Editing a minibinder against a Bacilli DUF3800 domain-containing protein

The surface covered by the binder consisted mostly of strands and loops, with a helix at one edge, and it mixed exposed hydrophobic side chains with acidic ones. It belongs to a DUF3800 domain-containing protein from Bacilli, and the sequence used may represent a single domain. Every structure and outcome here is a computed prediction, and nothing was measured in an assay.

Target sequence: MNGSVCGVKHIYIYLDDSGVLHKDERNKYFVYGGYAFWGSEKDNASRKYKSLENKIRKSNNQTGELKAFTLTEKKHKNALYKVLRDYQKISLCVDIGRIYDNITKNKDSIHRYKDWIVKMLIKDVIKQAINNGKIDENEDIFLHVSLDEQGTKTNGIYSLERSIEEELINGINNFDYGTFFPPVLKGGFTLELLYCDSKCNALIRASDILANRVWVSYVTNKPELRSLPRHIHKIFP

Starting binder sequence: DERERRRARLAVLRRLLAAVQRRRRRFLEEVRSSPRGVSEDNPRVREALRHFDRLIDRLRRRIREVEAQL

Computed backbone of the complex, before any changes:
């Protein structure tokens, strides 16, 4: 199914995490990283990334997944990061020492915080796309969100999916407080959220590489490691 | 082929219509369950409903147009 059906804009967001969102002496940063693609960009990026992966597998005599954890040579990680340089990079970083202790108190609060930061990143991506004229707020939109399956610790796929929908189209949820914010999107809108096995999805693997790159940039205090253009990056808290 | 493209367009439009209809229903449920007792006659509530109804009408017209071409 292509990215343009009856004037409907298809938007594809891929995210993977890096680091662990737990307060202990070893965990300073937690990252989500990935990409946003518009229409046919998604398939083009996937083909480009797979082509490079195949070259690296031959060179490295490796048959498994190419993930940040398993790649030993920095040149290969760097090449995988750079191959999608012309596409929209998206990421966030949580400074774990700065979040409230009650957030890391139990698995449910950690899940809610992870869902919230993902939702806020997606909102910012859509708002910036509107501000830059990439999409129009009145267009009909089908948003596809793919998250790494291994990073999934949620109260349920429907909870996050509904929360993202409400954040983007709800100017009304604030009636109870006497305030009213216009919705981010005003046209027809639908959302599909999927949790994906990285073995079967090149763009989830690409997101793993980007997320790791961003994480390393914080751990080593080298922001130049995340300096490729077209990068929407948020810091939390 | 063109017939399959029209069927794909129709499926997406029907998904969008269902999403708008679901959101309209949820919006009304939120209004009715509001602790502050927000009236359905509130101008902001009525404007939101008109917006949903305009989207629904537009999507229904597009669906009929595609159906006529099958």
């Amino acid at each position: 199914m292509n990215g343009s059906v009856c004037g409907v804009k298809h938007i594809y967001i891929y995210l993977d995490d890096s680091g662990v969102l737990h307060k202990d002496e070893r965990n300073k940063y937690f990252v989500y990283g990935g990409y946003a693609f518009w229409g046919s960009e998604k398939d083009n990026a996937s083909r480009k990334y797979k082509s490079l992966e195949n070259k690296i597998r031959k060179s490295n005599n490796q048959t498994g997944e190419l993930k940040a954890f398993t790649l030993t040579e920095k040149k290969h990680k760097n090449a995988l990061y750079k191959v999608l340089r012309d596409y929209q990079k998206i990421s966030l970083c949580v400074d774990i020492g700065r979040i409230y202790d009650n957030i890391t108190k139990n698995k449910d609060s950690i899940h809610r915080y992870k869902d919230w930061i993902v939702k806020m990143l997606i909102k910012d991506v859509i708002k910036q796309a509107i501000n830059n004229g990439k999409i129009d707020e009145n267009e009909d939109i089908f948003l596809h969100v793919s998250l790494d399956e291994q990073g999934t610790k949620t109260n349920g796929i429907y909870s996050l999916e509904r929360s993202i929908e409400e954040e983007l189209i709800n100017g009304i949820n604030n009636f109870d407080y006497g305030t009213f914010f216009p919705p981010v999107l005003k046209g027809g809108f639908t959302l599909e959220l999927l949790y994906c096995d990285s073995k079967c999805n090149a763009l989830i693997r690409a997101s793993d590489i980007l997320a790791n790159r961003v994480w390393v940039s914080y751990v080593t205090n080298k922001p130049e490691l995340r300096s490729l253009p077209r990068h929407i990056h948020k810091i939390f808290p | 082929d063109e017939r399959e493209r029209r069927r794909a367009r129709l499926a997406v439009l029907r998904r969008l219509l269902a999403a708008v209809q679901r959101r309209r229903r949820r919006f009304l449920e939120e209004v009715r369950s509001s602790p502050r007792g927000v009236s359905e006659d509130n101008p902001r509530v009525r404007e939101a409903l008109r917006h949903f109804d305009r989207l629904i009408d537009r999507l229904r017209r597009r669906i009929r147009e595609v159906e006529a071409q099958l």

The 70-residue binder had two helices joined by a loop. Its first helix ran from target V8 and F142 toward F175, its loop lay beside target D176, and its second helix returned past target F180 and K186 to D140. A script chose the edits, and each mutant was built from and compared with the running best, initially this starting design.

1. R15M replaced a first-helix arginine that lay against target F142 and T190 and hydrogen-bonded to T190 and the backbone of L191. Relative to the running best, the edit did not appreciably alter the predicted association, and it was set aside. Methionine kept only the F142 contact, and binder F27 lost touch with target F175. The arginine's hydrogen bonds apparently added little, perhaps because water could satisfy the same groups.

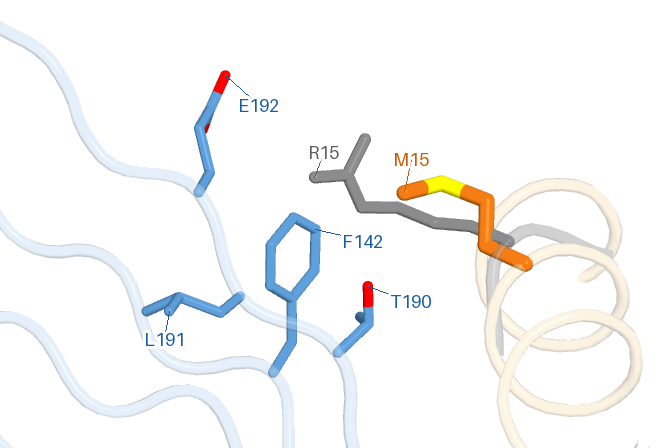
R15M beside target F142, T190, L191 and E192, with the old side chain in gray, the new one in orange and target residues in blue. In every panel, a dashed line is a polar contact in that particular model; the text goes by what most predictions agree on, which may be fewer bonds.

2. L16H changed the next residue, a leucine nestled against target V8, G188, F189 and T190. The mutant showed a large loss of predicted affinity and was dropped. It could not be placed reliably on the target, so its contacts are unknown. A rigid, polar ring probably suited this largely nonpolar patch poorly, since burying its nitrogens without partners costs energy.

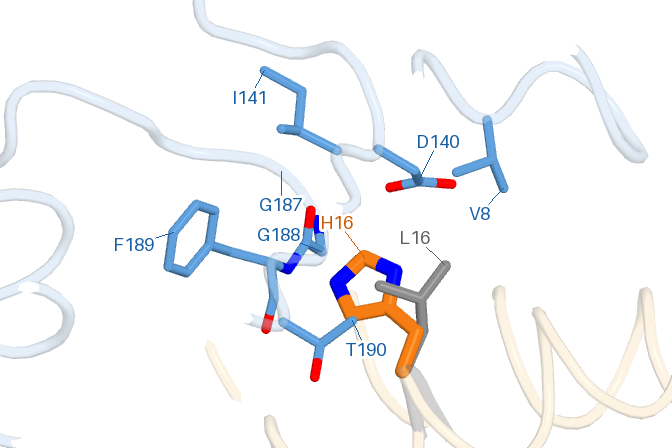
L16H overlaid on the earlier design's pose, among target V8, D140, I141 and G187 through T190.

3. R58V removed a second-helix arginine that formed a salt bridge with target D140. In this mutant, interaction with the target was predicted to be strongly disfavoured, so the arginine stayed. No dependable arrangement of the complex emerged. Valine can neither reach the aspartate nor complement its charge, and its branched shape suits helices less well, so either effect may have contributed.

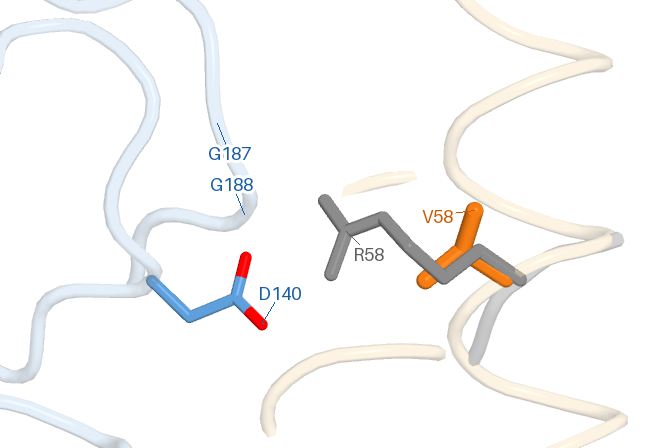
R58V overlaid on the earlier design's pose, near target D140, G187 and G188.

4. R15V put a short side chain in place of the arginine that touched target F142, T190 and L191. The mutant was predicted to bind about as tightly as the running best and was not kept. Valine touched only T190. As with methionine, a modest nonpolar contact seemed to be enough here.

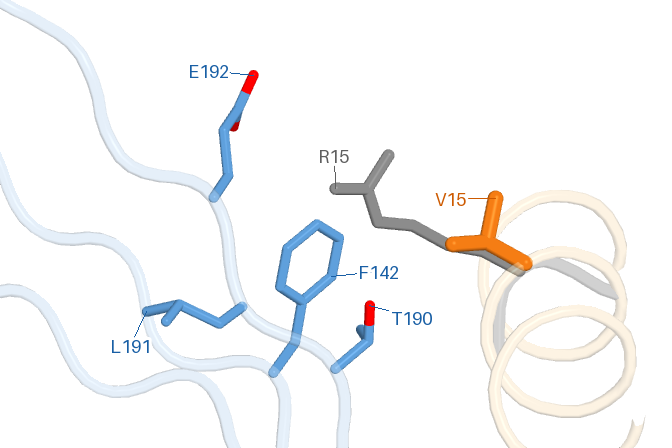
R15V with target F142, T190, L191 and E192.

5. L16M exchanged the leucine against target V8, G188, F189 and T190 for a longer, unbranched residue. The edit strengthened the predicted association, and this mutant became the running best. Methionine retained those contacts and also reached target D140 and I141. Farther along, binder R23 gained a hydrogen bond to the target I169 backbone and binder F27 met target N173, while binder R9 left target C6. A flexible, nonpolar chain probably filled the site more completely than leucine, without the polar burden of histidine.

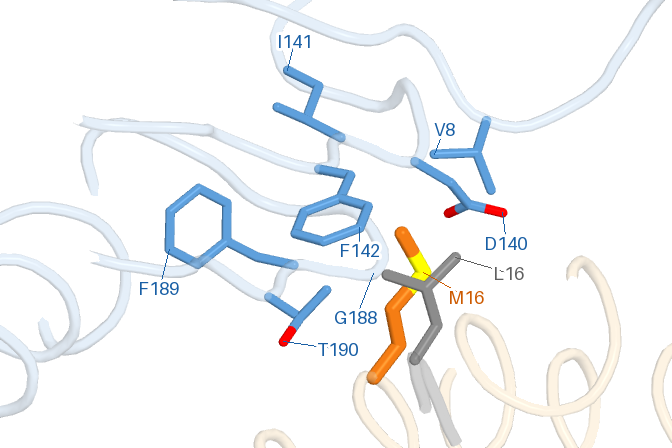
L16M among target V8, D140, I141, F142, G188, F189 and T190.

6. S34D altered a loop serine that hydrogen-bonded to target D176. Predicted affinity fell, and the edit was discarded. The aspartate lost that bond and only grazed target F175. Binder R36 gained a salt bridge with D176 and binder R44 a contact with target G178, but these did not compensate. Placing a negative charge near D176 was a plausible cause.

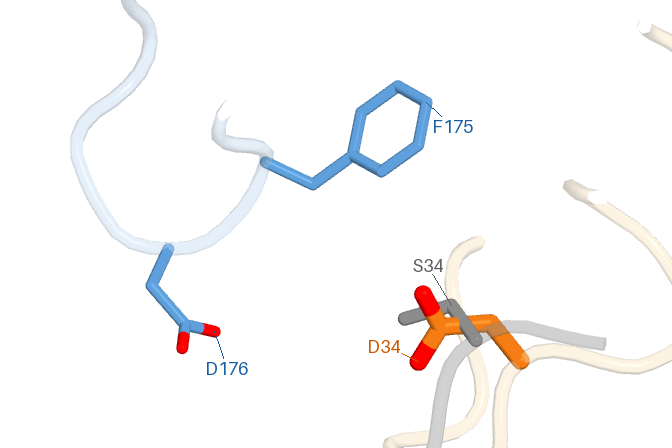
S34D beside target F175 and D176.

7. R15Y introduced an aromatic ring where arginine rested against target F142 and T190 and bonded to the L191 backbone. The predicted interaction was heavily disfavoured, and the running best stood. The model found no trustworthy placement for the mutant. Since methionine and valine had been tolerated, though before L16M, the bulk and rigidity of the ring seemed a likelier problem than the missing charge.

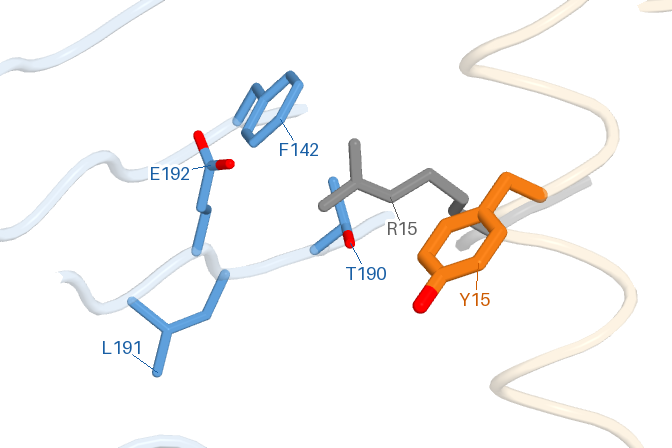
R15Y with target F142, T190, L191 and E192.

8. R23L+F27Y changed two first-helix residues. R23 had touched target I169 and N170 and bonded to the I169 backbone, while F27 had rested on target N173 and F175. Binding was predicted to be about as tight as before, and neither edit was kept. Leucine preserved the contacts with I169 and N170 without the hydrogen bond, and tyrosine merely brushed N173 and F180. Either both edits mattered little or their effects cancelled.

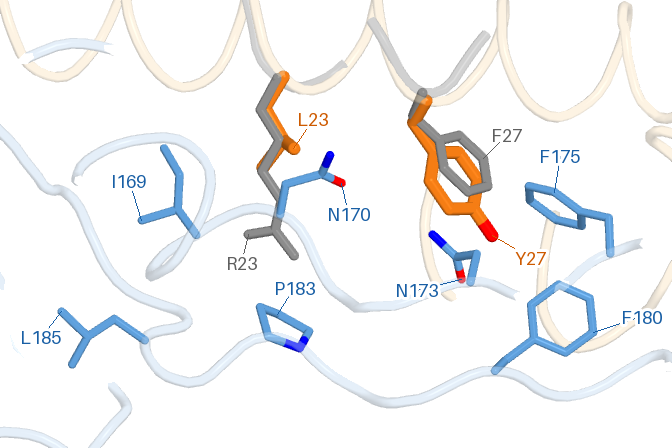
R23L+F27Y near target I169, N170, N173, F175, F180, P183 and L185.

9. R44G removed a side chain that lay against target F180, near the start of the second helix. The predicted association strengthened, and the mutant became the running best, now carrying L16M+R44G. The glycine backbone hydrogen-bonded to target N173 and to the backbone of target G178. Binder N42 also bonded to the target F175 backbone, binder E47 met target F180, and binder R36 paired with target D176. Binder R23 lost target I169, and binder R26 lost its salt bridge with target E166. Removing the arginine probably let the main chain approach closely enough to form bonds of its own.

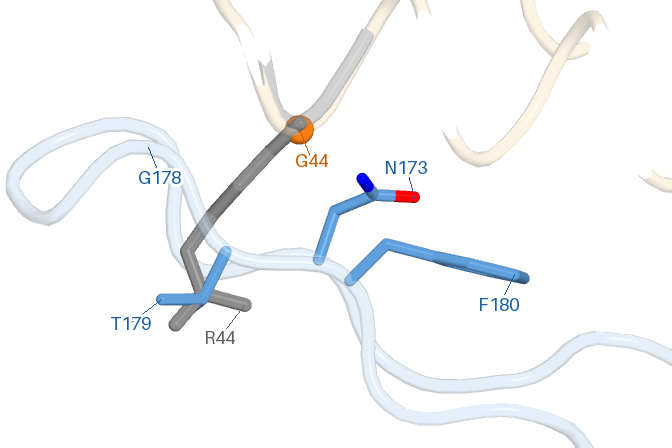
R44G with target N173, G178, T179 and F180, the old binder overlaid on the new pose.

10. R9E+S34N edited two peripheral positions. R9, early in the first helix, only skimmed target C6, and the loop's S34 no longer had a persistent partner. Predicted affinity rose, and both edits joined the running best. Glutamate lightly touched target G7 and V8, asparagine lightly touched target F175, and binder R62 lost its salt bridge with target D140. These contacts did not explain the gain, and neither edit could be credited alone. Unlike the earlier aspartate, asparagine brought no negative charge toward target D176.

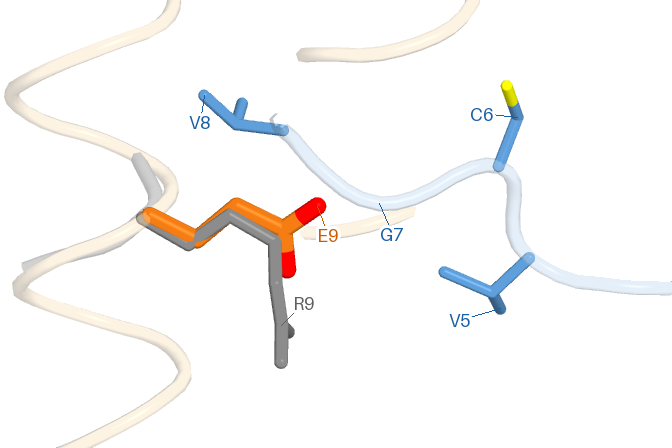
R9E with target V5, C6, G7 and V8.

11. E30Q neutralised a first-helix glutamate that had no lasting contact with the target. The predicted interaction was essentially unaffected, and the edit was not carried forward. Glutamine found no partner either, so the position probably faced mostly solvent, where either residue would be comfortable.

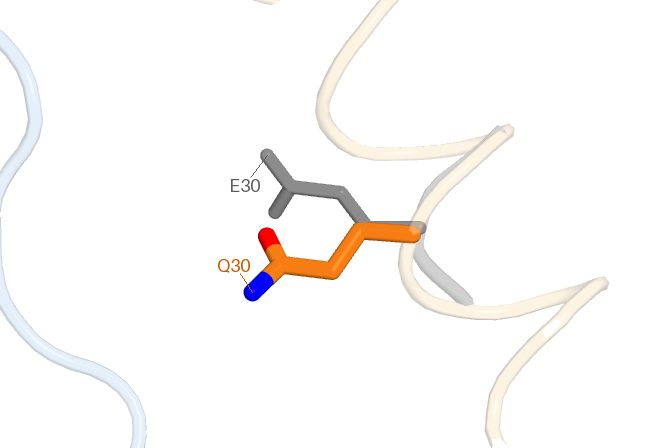
E30Q, with no target residue close enough to be drawn.

12. R36S shortened a loop arginine that by now made only marginal contact with target D176. The mutant was predicted to bind much like the running best, which stayed in place. Serine had no regular target contact, while binder R22 gained one with target R162. The salt bridge that R36 formed in some earlier models was apparently dispensable.

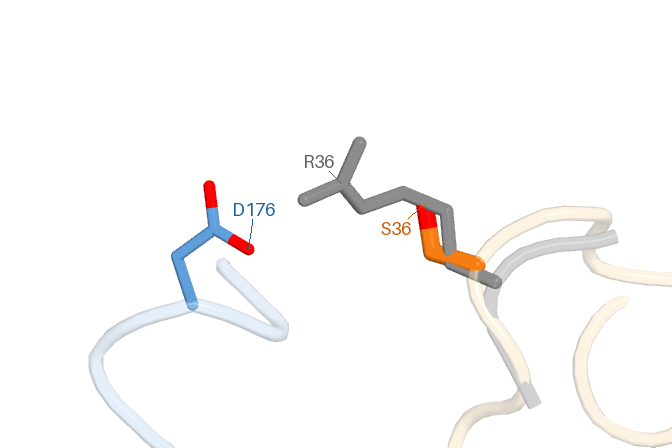
R36S near target D176.

13. F27D+A48Y changed both helices, where F27 had lain against target N173 and F175 and A48 against target F180. Together the edits weakened the predicted association and were dropped. Aspartate touched only F175, while tyrosine kept F180 and hydrogen-bonded to N173. Binder V38 lost target F175, and binder R23 shifted from target N170 to I169. A charge against the F175 ring may have been costly, or tyrosine may have crowded the interface, but the pairing left this unresolved.

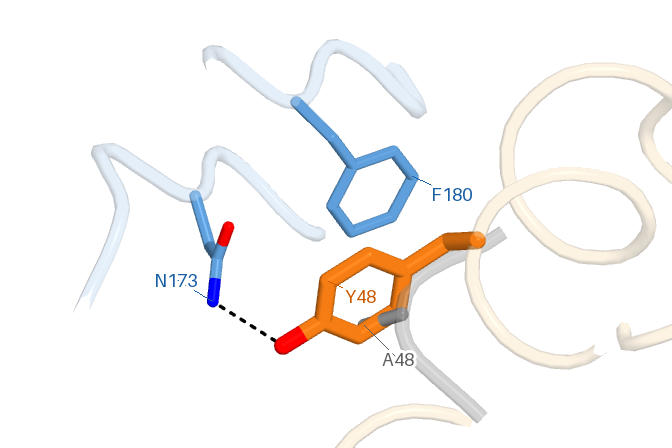
A48Y with target N173 and F180.

14. R6L+A48R replaced a first-helix arginine with no stable target contact and the alanine against target F180. Predicted affinity was about level, and neither edit was adopted. Leucine remained out of contact, while the new arginine gave up F180 and hydrogen-bonded to target N173 and the N170 backbone. Binder R23 lost its hold on N170, and binder R15 lost its bond to target L191. The new bonds may simply have offset those lost.

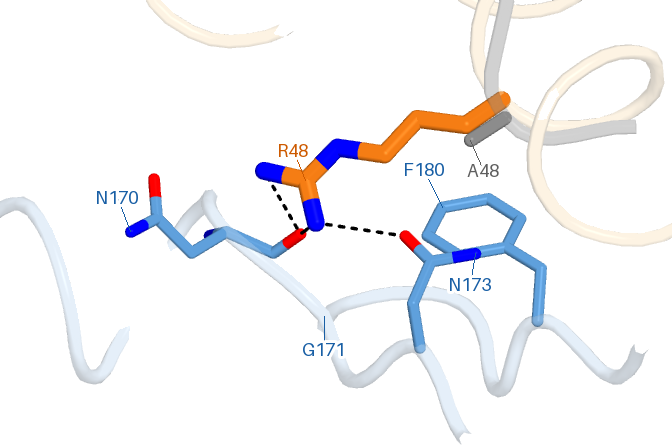
A48R with target N170, G171, N173 and F180.

15. V12A+R23F changed a first-helix valine against target V8 and F142 and the arginine now hydrogen-bonded to the side chain and backbone of target N170. The predicted interaction was disfavoured, so both were discarded. Alanine still touched V8 and F142, and phenylalanine spread over target E165, E166, I169 and N170 without hydrogen bonding. Binder G44 also lost its bond to target N173. Thinner packing at position 12 or a bulky ring beside acidic residues could each have been responsible.

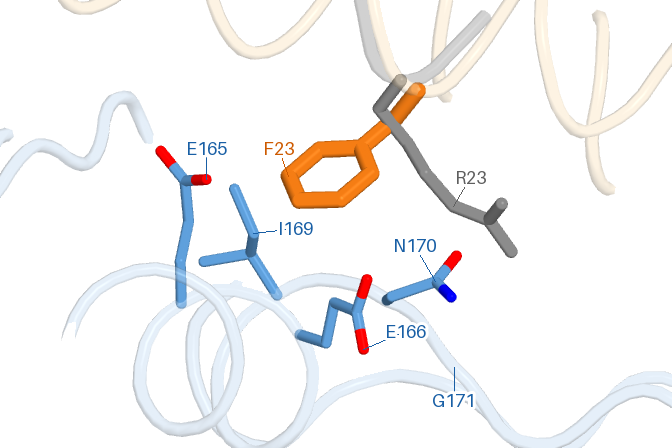
R23F with target E165, E166, I169, N170 and G171.

16. L13F enlarged a first-helix leucine that just reached target V8 and D140. The mutant was predicted to bind about as well as the running best and was not retained. Phenylalanine made firmer contact with both residues, which suggested that this position had spare room but little to gain from filling it.

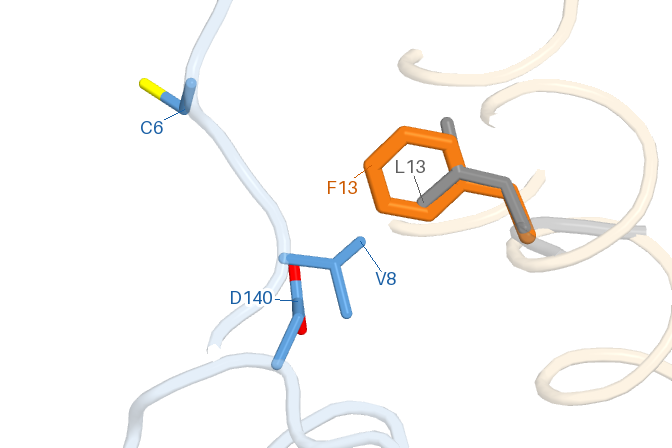
L13F near target C6, V8 and D140.

17. R15M was tried on the updated binder, where the arginine touched target T190 and bonded to the L191 backbone. Again the edit left the predicted association essentially unchanged, and the arginine stayed. Methionine kept the T190 contact without the hydrogen bond, supporting the inference that this bond was optional.

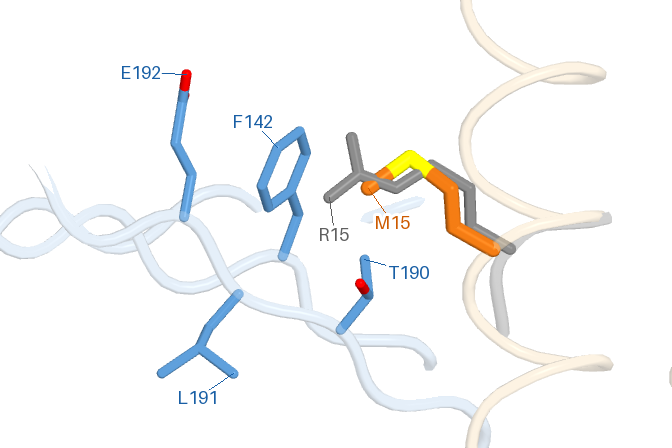
R15M with target F142, T190, L191 and E192.

18. F52S removed a second-helix ring that made only glancing contact with target N170. Predicted affinity dropped, and the edit was rejected. Serine had no consistent target contact. Binder N42 lost its bond to the target F175 backbone, binder R23 lost a bond to N170, and binder F27 moved from target N173 toward F180. The phenylalanine may have braced the binder's helices, holding other residues in position.

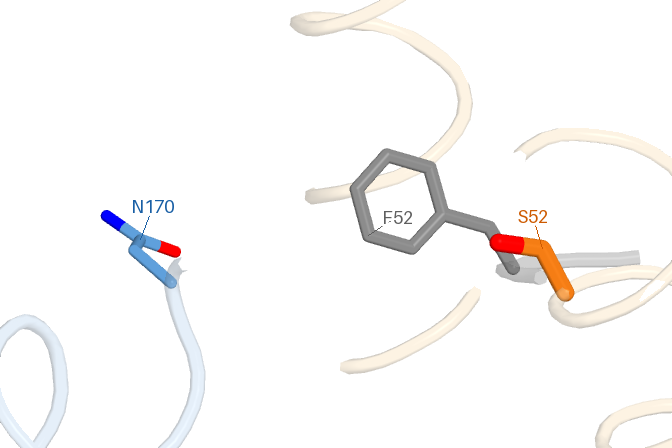
F52S near target N170.

The best design overall was the tenth mutant, carrying L16M+R44G+R9E+S34N. It was predicted to bind far better than the starting design, with a confidently modelled interface.

Final binder sequence: DERERRRAELAVLRRMLAAVQRRRRRFLEEVRSNPRGVSEDNPGVREALRHFDRLIDRLRRRIREVEAQL

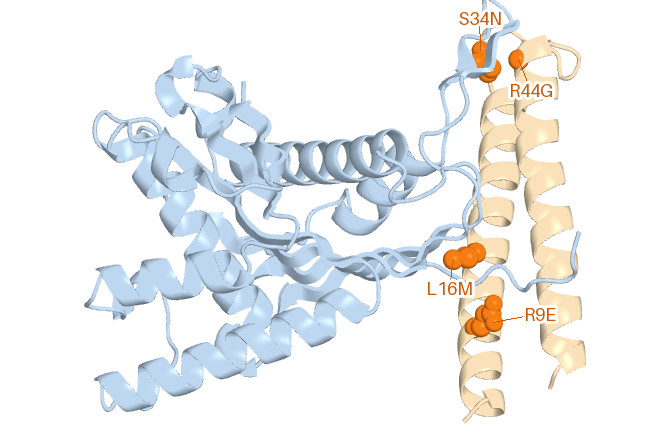
The whole final complex, with the target in pale blue, the binder in pale orange and side chains that differ from the start as orange spheres.

On this target, the predictions favoured a flexible, nonpolar side chain at binder position 16, against target V8, I141 and G188 through T190, with methionine ahead of leucine and histidine far behind. They favoured keeping R58 opposite target D140, and glycine at position 44, where the main chain could bond to target N173 and G178. Binder F52 was worth keeping despite its slight contact. The final model also placed binder V12 against target V8 and F142, binder F27, V31, V38 and V45 around target F175, and binder E47, A48 and H51 against target F180, although none of these was tested alone. E9 and N34 were favoured as a pair.

The predictions argued against tyrosine at binder position 15, which otherwise accepted arginine, methionine or valine, and against aspartate at position 34, near target D176. They also disfavoured F27D+A48Y and V12A+R23F, without showing which edit in each pair was responsible. Binder positions 13, 30 and 36 tolerated the substitutions tried, and extra contacts alone did not guarantee a predicted gain.